The target is a VOC domain-containing protein from the Bacteroidota/Chlorobiota group.

Target sequence, possibly a single domain: MSVIEQPIVVNNINWFEIPVLNFDRARAFYETLLDVDIKEETSAGFRMGIFPHNGVGGAIIAGEGYEPSEKGAVVYLNGGNDLAERLHRVEHIGGNVLIPKTLISPEVGYFAFFRDTEGNRIALHSLH

Starting minibinder: QKLSDSELAPYLISLFSIIMYLADKLSPEKLKRYLKDRKKELKKVEKMPKAAEVISSMISFVERKLAAQ

Computed backbone of the complex, before any changes:
Amino acid sequence: MSVIEQPIVVNNINWFEIPVLNFDRARAFYETLLDVDIKEETSAGFRMGIFPHNGVGGAIIAGEGYEPSEKGAVVYLNGGNDLAERLHRVEHIGGNVLIPKTLISPEVGYFAFFRDTEGNRIALHSLH
Amino acid sequence: QKLSDSELAPYLISLFSIIMYLADKLSPEKLKRYLKDRKKELKKVEKMPKAAEVISSMISFVERKLAAQ
């Protein structure tokens, strides 16, 4: 068997949304943090930015009913190979590091927390 | 329980965001079916300006995706 055969992955989450107040500021933050291009649409006073990669998709959204908060549910974003590289960008692009890179276990990897430019509490996870 | 225009619009925005992500992953046949359903829904919300604008934006977005194929 030359191709790696993997068990079927069933995700516990299929979509995530991060509320933002200043769409342009938030877009710049997340584009730089994750090294991605966020595609934008607007409608009815809302602005939406779509994270581009395959797998579990998500958006940043500005508009009525989308209120940033440092409390409530937490999104764990992909930290890449080593989340420290992304985490080190946070304070340079307008966020704040809340919990530095922290080992969970060798099998699970690392996490960290930051506050984004909008006031949301967001996590990063990486294996390394 | 019936939602006002302002209450409904964010749910439609959530749906629009999902279709923006999925549109490149769906067949033209599925996109055309999605489009047909949104046009039916548009008639149901004609007097809800935010909801109608969001559904119209969804329609325009999907039409642009189909034209690019």

All structures and binding outcomes here are computed predictions, not measurements.

## Mutant 1: I13L/F61Y

For the I13L/F61Y mutant, predicted affinity falls relative to the parent (the best design so far, here the starting one). In the parent, I13 on binder helix 1 packs against target F46, M48 and I61, while F61 on helix 3 rests against target E41. Leucine branches differently and tyrosine adds a hydroxyl, so either could disturb a close fit. The mutant has no reliable modelled pose to show which.

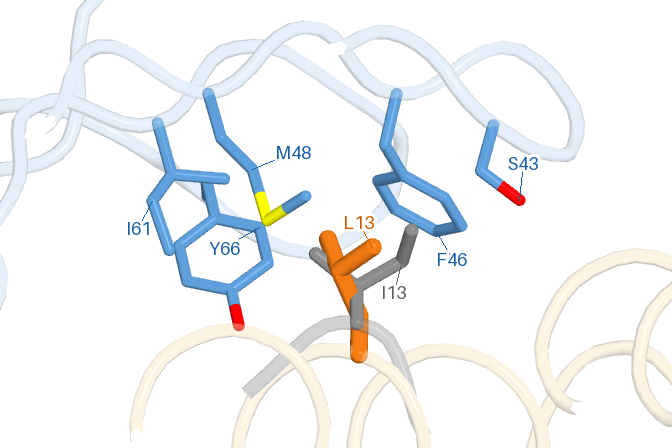
I13L beside target F46, M48 and I61, with the old side chain in gray, the new one in orange and target residues in blue. Only one of the repeated predictions is pictured each time, with dashes for its possible hydrogen bonds; only those that persist from model to model count as bonds in the text.

## Mutant 2: Y21R/F61H

Y21R/F61H is a predicted step back from the parent. Binder Y21, on helix 1, packs against target W15, I50 and G57 and hydrogen bonds to the backbone of target H53 and G55. A flexible, charged arginine probably cannot replace both the ring and its hydroxyl, although the smaller, more polar histidine at binder position 61 may also contribute. The mutant's placement is uncertain.

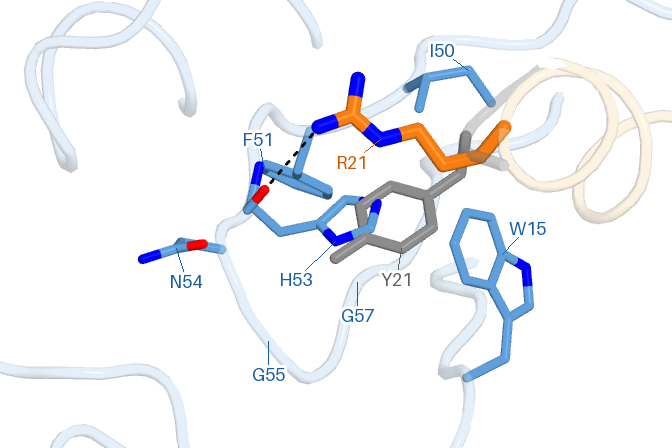
Y21R with target W15, I50, H53, G55 and G57.

## Mutant 3: I13G/I18A

Once I13G/I18A is made, the modelled interaction is weakened, and no dependable pose emerges. Glycine removes the side chain that meets target F46, M48 and I61, and alanine shortens the helix 1 residue lying against target W15. Lost hydrophobic contact is a likely cause, and glycine may also loosen the helix.

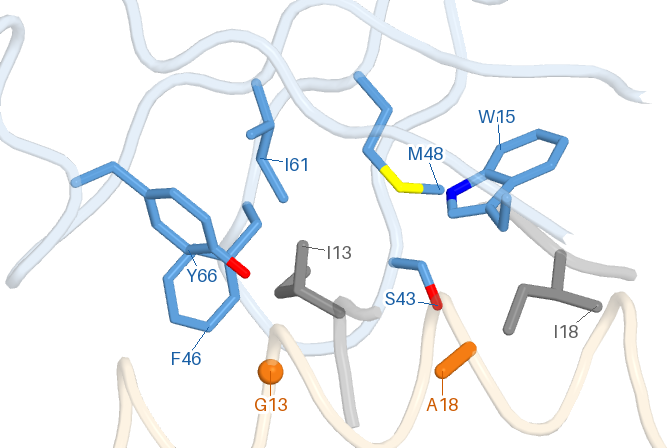
I13G/I18A with target W15, F46, M48 and I61.

## Mutant 4: I13V/Y21R

The I13V/Y21R binder is expected to bind more weakly than the parent. Valine keeps isoleucine's branching but offers one carbon less to the target's hydrophobic patch, while arginine again displaces the ring beside target W15. With the pose unresolved, the two effects cannot be separated.

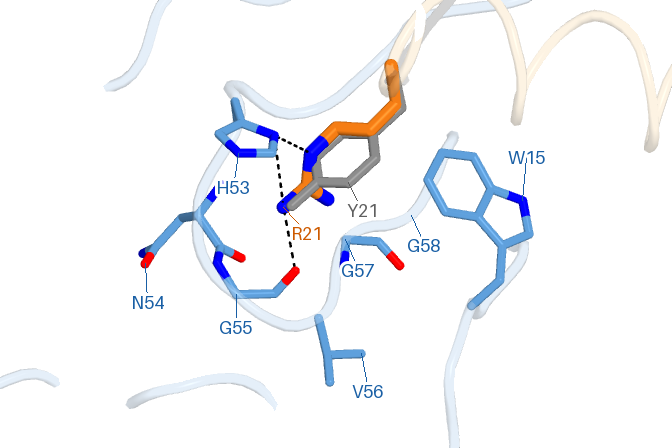
Y21R with target W15 and the loop from H53 to G57.

## Mutant 5: L15E/I18K

The model suggests that L15E/I18K leaves affinity higher than before. Binder position 15 has no persistent target contact as either leucine or glutamate, and K18 packs against target W15 as I18 did, so the contacts do not explain the gain. Lysine can lay its carbon chain on a tryptophan ring while keeping its charge in water, and it might pair with binder E15 one helical turn away. Both swaps are carried forward.

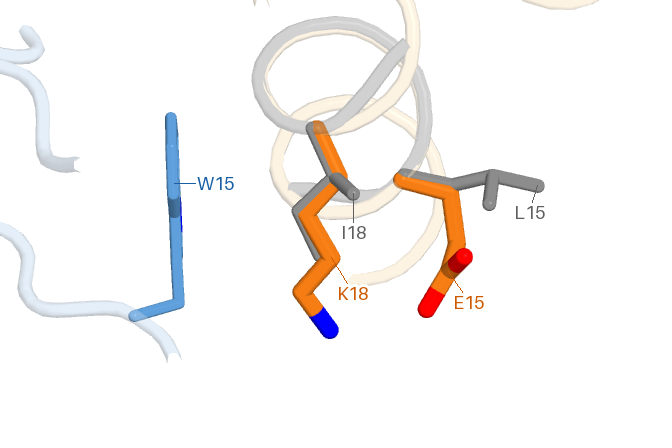
L15E/I18K with target W15.

## Mutant 6: I13S/K18A

With I13S/K18A, predicted affinity drops sharply relative to the new parent. Serine puts a small polar group where binder I13 meets target F46, M48 and I61, and alanine removes most of the chain that touches target W15. The mutant cannot be placed reliably, plausibly because both patches lose cover.

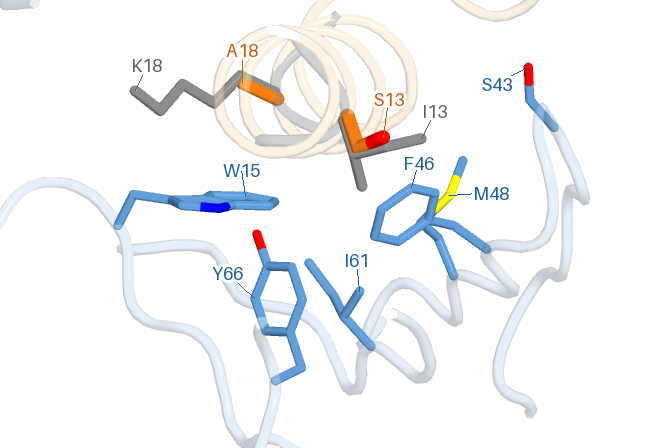
I13S/K18A laid onto the parent's pose, with target W15, F46, M48 and I61.

## Mutant 7: K18V/E53R

K18V/E53R is a computed regression from the parent. Binder V18 still touches target W15. On helix 3, binder E53 both packs against target A44 and hydrogen bonds to its backbone, whereas R53 keeps only the packing. Arginine cannot accept a hydrogen bond as a carboxylate does, which may account for the decline, though the valine could share responsibility.

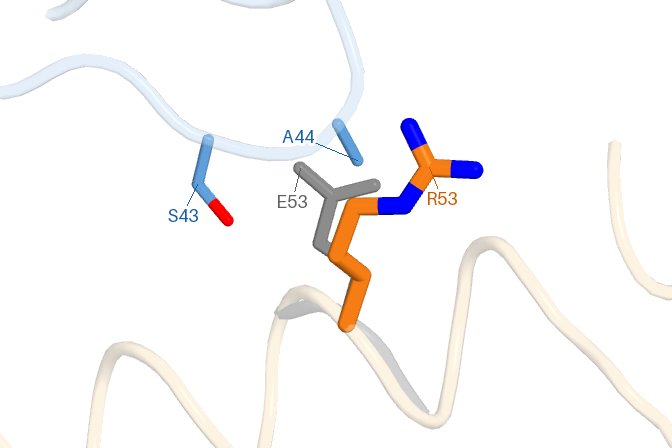
E53R with target S43 and A44.

## Mutant 8: P10M/E53N

After P10M/E53N, the predicted interaction is severely undermined and the pose becomes uncertain. Binder P10, early in helix 1, packs against target F46 and makes a backbone hydrogen bond to target Y66. Methionine exchanges that compact, rigid ring for a long, flexible chain. Asparagine at binder position 53 is neutral and shorter than glutamate, and may fall short of the target A44 backbone.

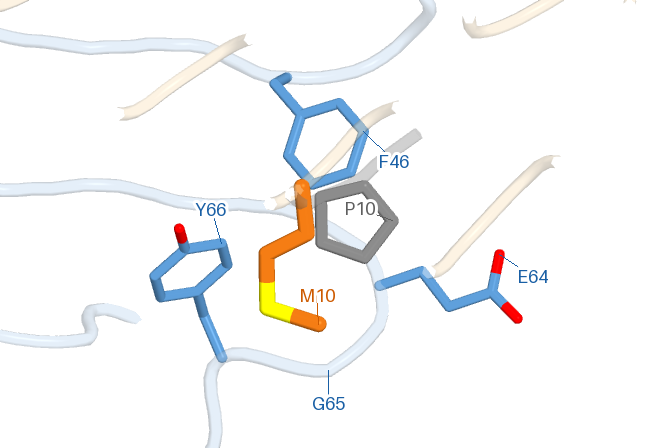
P10M with target F46, E64 and Y66.

## Mutant 9: L22A/S57D

The L22A/S57D binder is predicted to bind more strongly than the parent. Binder S57, on helix 3, hydrogen bonds to target S43, and D57 keeps that bond while adding packing against the same residue. Binder position 22 makes no lasting target contact before or after. Nearby, binder M20 gains contact with target E40, and binder Y21 gains target I50 while losing its packing on target H53. Aspartate's fuller engagement of the serine is a plausible explanation, but an indirect effect of alanine is not excluded. Both swaps are retained.

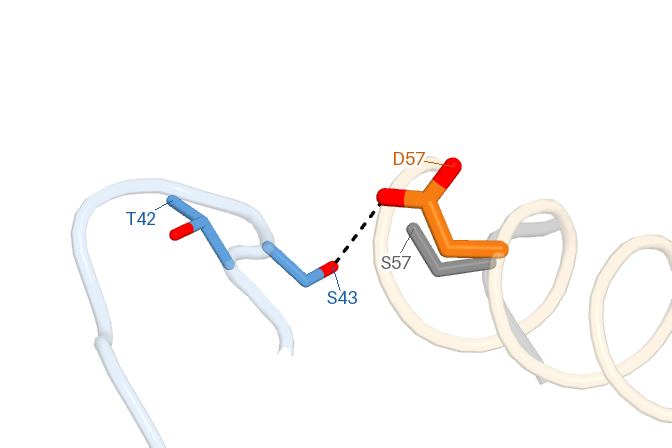
S57D with target T42 and S43.

## Mutant 10: S14G/F16L

According to the model, S14G/F16L leaves affinity far lower than before, with no trustworthy pose. Both positions lie on binder helix 1, where S14 hydrogen bonds to target E17 and Y66 and F16 packs against target E41, S43 and M48. Glycine has no hydroxyl to offer and leucine lacks the broad aromatic face, so polar anchoring and packing probably suffer together.

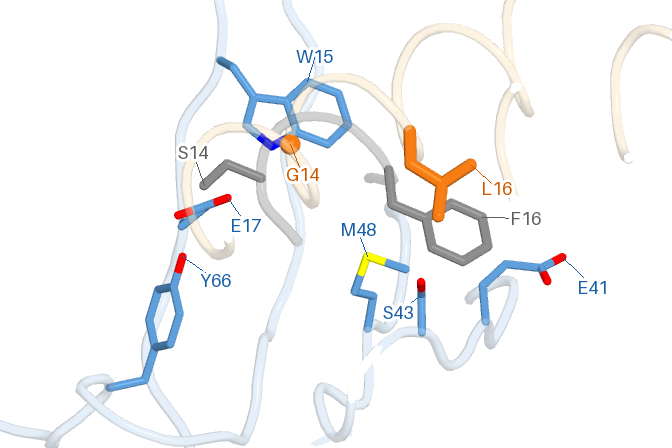
S14G/F16L with target E17, E41, S43, M48 and Y66.

## Mutant 11: K18Q/E53D

For the K18Q/E53D mutant, computed affinity declines relative to the parent. Binder Q18 maintains contact with target W15, and binder Y21 regains target H53. However, binder D53 only grazes target S43 and A44, without glutamate's hydrogen bond to the A44 backbone. Because aspartate has the same charge on a shorter chain, reach appears to matter here, although the glutamine's effect is not isolated.

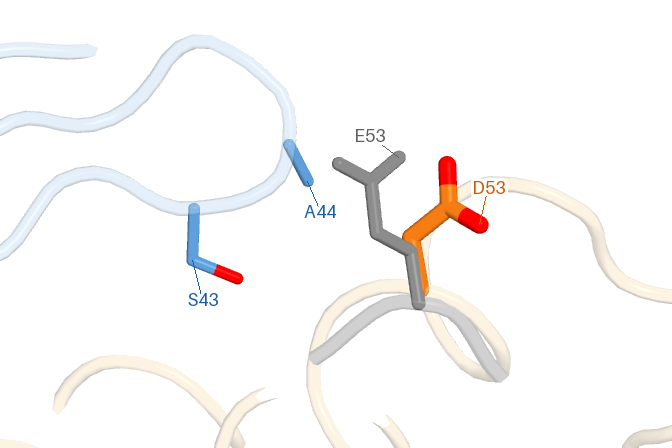
E53D with target S43 and A44.

## Mutant 12: F16L/D57N

F16L/D57N is a large predicted setback from the parent. Binder L16 touches target M48 but gives up phenylalanine's contacts with E41 and S43. Binder N57 still hydrogen bonds to target S43 but no longer packs against it. Binder M20 also loses target E40 and M48, and binder F61 loses target E41, although binder Y21 picks up target H53. The interface seems to loosen along the target strand carrying E41 and S43.

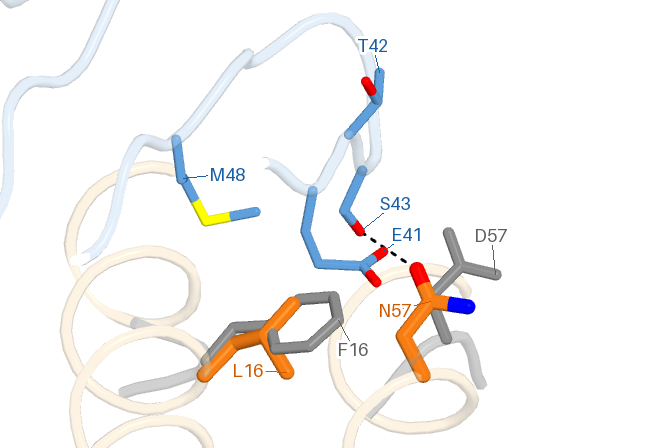
F16L/D57N with target E41, T42, S43 and M48.

## Mutant 13: S14A/V54N

Once S14A/V54N is introduced, the modelled interaction is greatly weakened, and the binder finds no convincing placement. Alanine suits a helix but, like glycine, cannot supply binder S14's hydrogen bonds to target E17 and Y66. Binder V54, on helix 3, only brushes target S43 and A44, so asparagine there may act through the binder's own packing instead.

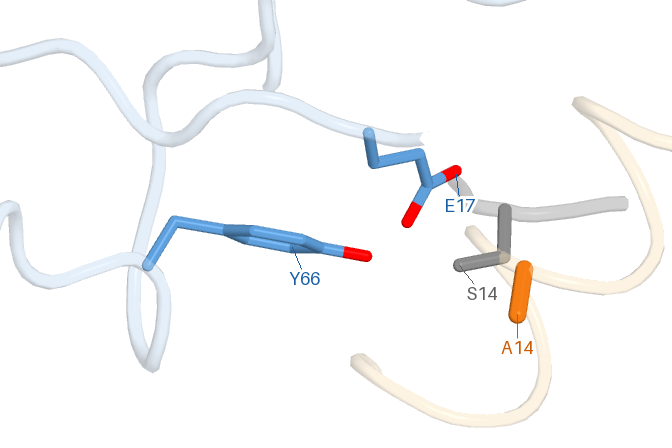
S14A with target E17 and Y66.

## Mutant 14: M20A/K25Y

The M20A/K25Y binder is expected to bind more tightly than the parent. Binder M20, on helix 1, spans target E40, E41, M48 and I50, whereas A20 touches only I50. In the binder loop that follows, K25 has no consistent target contact, but Y25 packs against target H53. Binder Y21 also gains packing on H53 and hydrogen bonds to the backbone of target N54 and G57, while binder R64 loses its salt bridge to target E41.

The smaller residue may let helix 1 settle toward the target loop as the new ring engages it, though neither swap is tested alone. Both pass into the parent.

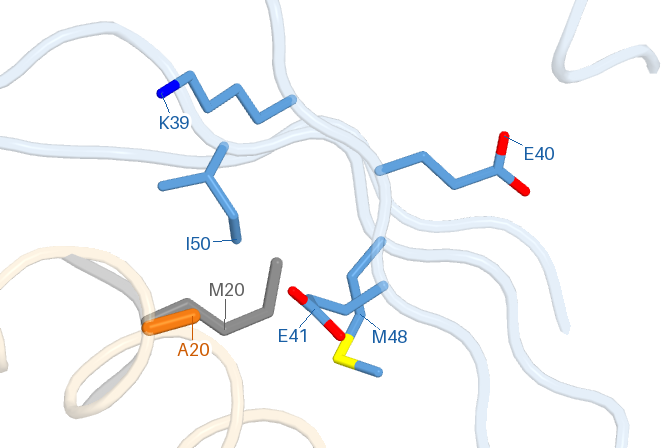
M20A with target E40, E41, M48 and I50.

## Mutant 15: I13L/A20R

The model suggests that I13L/A20R leaves affinity much lower than before. Binder I13 now contacts target S43 as well as F46, M48 and I61, and leucine again accompanies an unresolved pose. Arginine at binder position 20 brings charge and bulk next to hydrophobic target I50. Since methionine was accommodated there, length alone is an unlikely explanation.

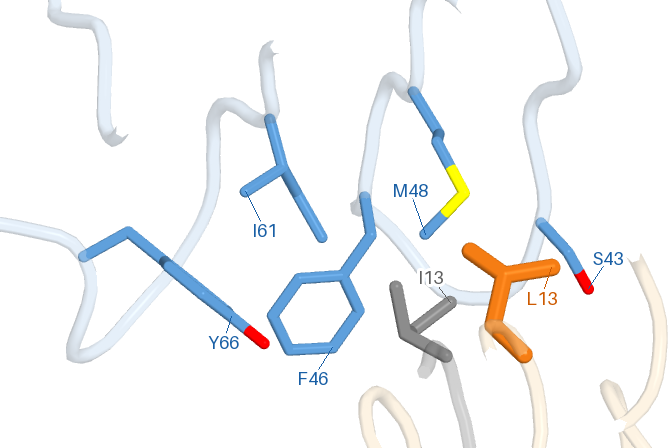
I13L with target S43, F46, M48 and I61.

## Mutant 16: S17Q/V54Q

For S17Q/V54Q, predicted affinity falls steeply and no reliable pose remains. Binder S17 sits against target W15, in the middle of the contact face of helix 1, where glutamine may be too large. The other swap again puts a polar group in place of binder V54, which has little target contact to lose.

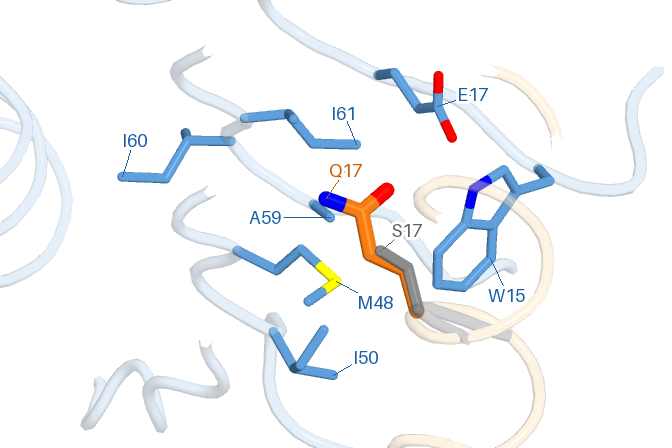
S17Q laid onto the parent's pose, with target W15, E17, M48 and I50.

## Mutant 17: F16S/S17D

F16S/S17D is a major computed regression from the parent. Serine removes the binder ring that covers target S43 and M48. Aspartate places a negative charge beside target W15, near the acidic target E17, where it may be poorly solvated or repelled. The pose is too uncertain to confirm either explanation.

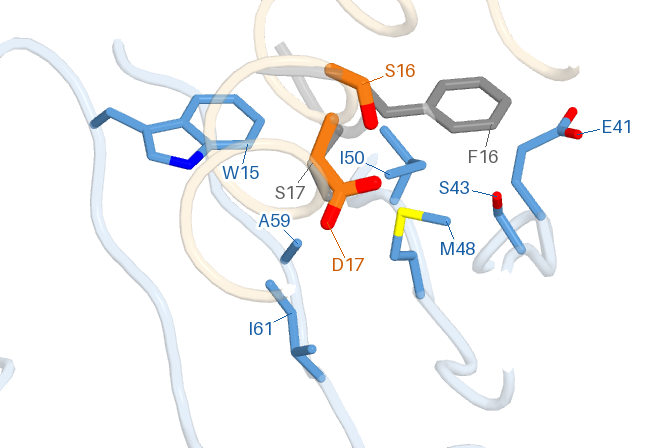
F16S/S17D laid onto the parent's pose, with target W15, S43, M48 and I50.

## Mutant 18: I13M/D57S

With I13M/D57S, the predicted interaction is heavily undermined and lacks a settled pose. Methionine is hydrophobic but unbranched, and may fit target F46, M48 and I61 less snugly than isoleucine. Binder position 57 returns to serine, which earlier bonded to target S43 without packing against it. As serine supported a pose in earlier parents, suspicion falls more on the methionine.

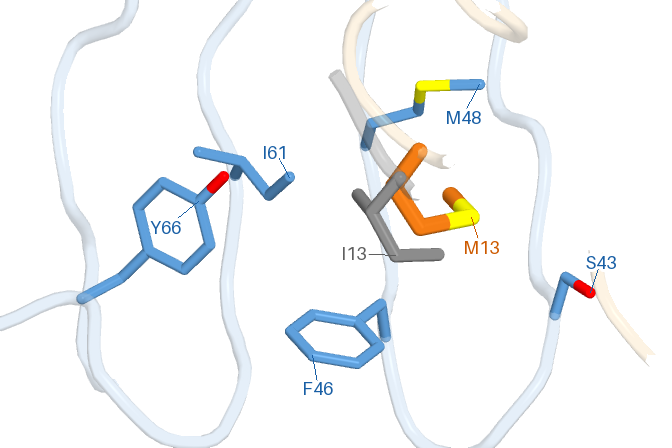
I13M with target S43, F46, M48 and I61.

## Mutant 19: D57A/F61S

The D57A/F61S binder is predicted to bind far more weakly than the parent. Binder A57 loses the hydrogen bond to target S43 and scarcely reaches it, and binder S61 gives up the contact with target E41. Helix 1 contacts change too: binder A9 leaves target F46, binder A20 trades target I50 for K39 and E41, and binder Y21 trades target W15 for P52. Helix 3 may therefore help hold helix 1 in position.

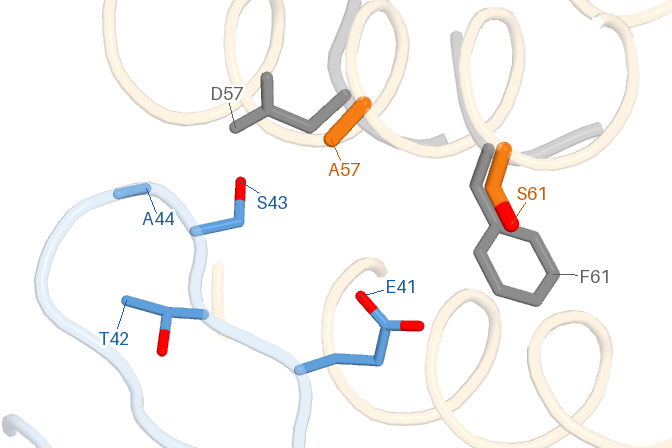
D57A/F61S with target E41, T42, S43 and A44.

## What the predictions favor

The best design is mutant 14, which carries L15E/I18K/M20A/L22A/K25Y/S57D. It has a confidently modelled interface and is predicted to bind far better than the starting design.

Final minibinder: QKLSDSELAPYLISEFSKIAYAADYLSPEKLKRYLKDRKKELKKVEKMPKAAEVISDMISFVERKLAAQ

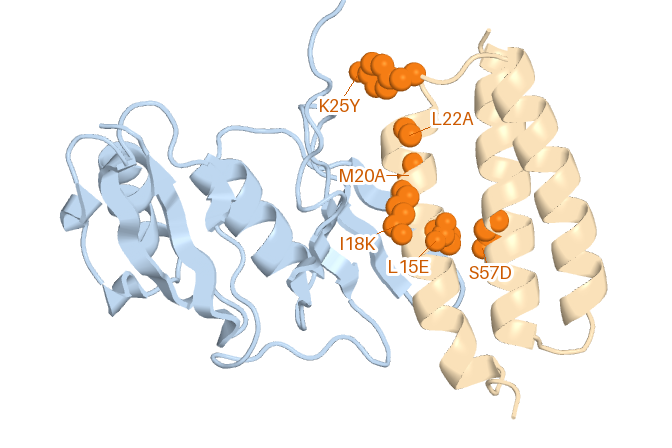
The final complex, with the target in pale blue, the binder in pale orange and side chains that differ from the start as orange spheres.

Because every mutant combines swaps, preferences at single positions are inferences. On binder helix 1, the predictions favor compact A9 and P10 against target F46, isoleucine at 13 against target F46, M48 and I61, and an aromatic F16 over target S43 and M48. They also favor a hydroxyl at 14 for target E17, and a small, neutral S17 and a long K18 against target W15. Small A20 beside target I50, together with tyrosines at 21 and 25, suits the target loop from H53 to G57.

On binder helix 3, the favored residues are a glutamate at 53 long enough to reach the target A44 backbone, aspartate at 57 for target S43, and phenylalanine at 61 against target E41. Binder K50 adds a salt bridge to target E64.

The predictions argue against replacing binder I13, even with another hydrophobic residue, and against shrinking F16 or removing the hydroxyl of S14. They also disfavor bulk or charge at binder position 17, arginine at 20 or 21, polar amides at 54, and swaps that break the hydrogen bonds to target S43 and A44.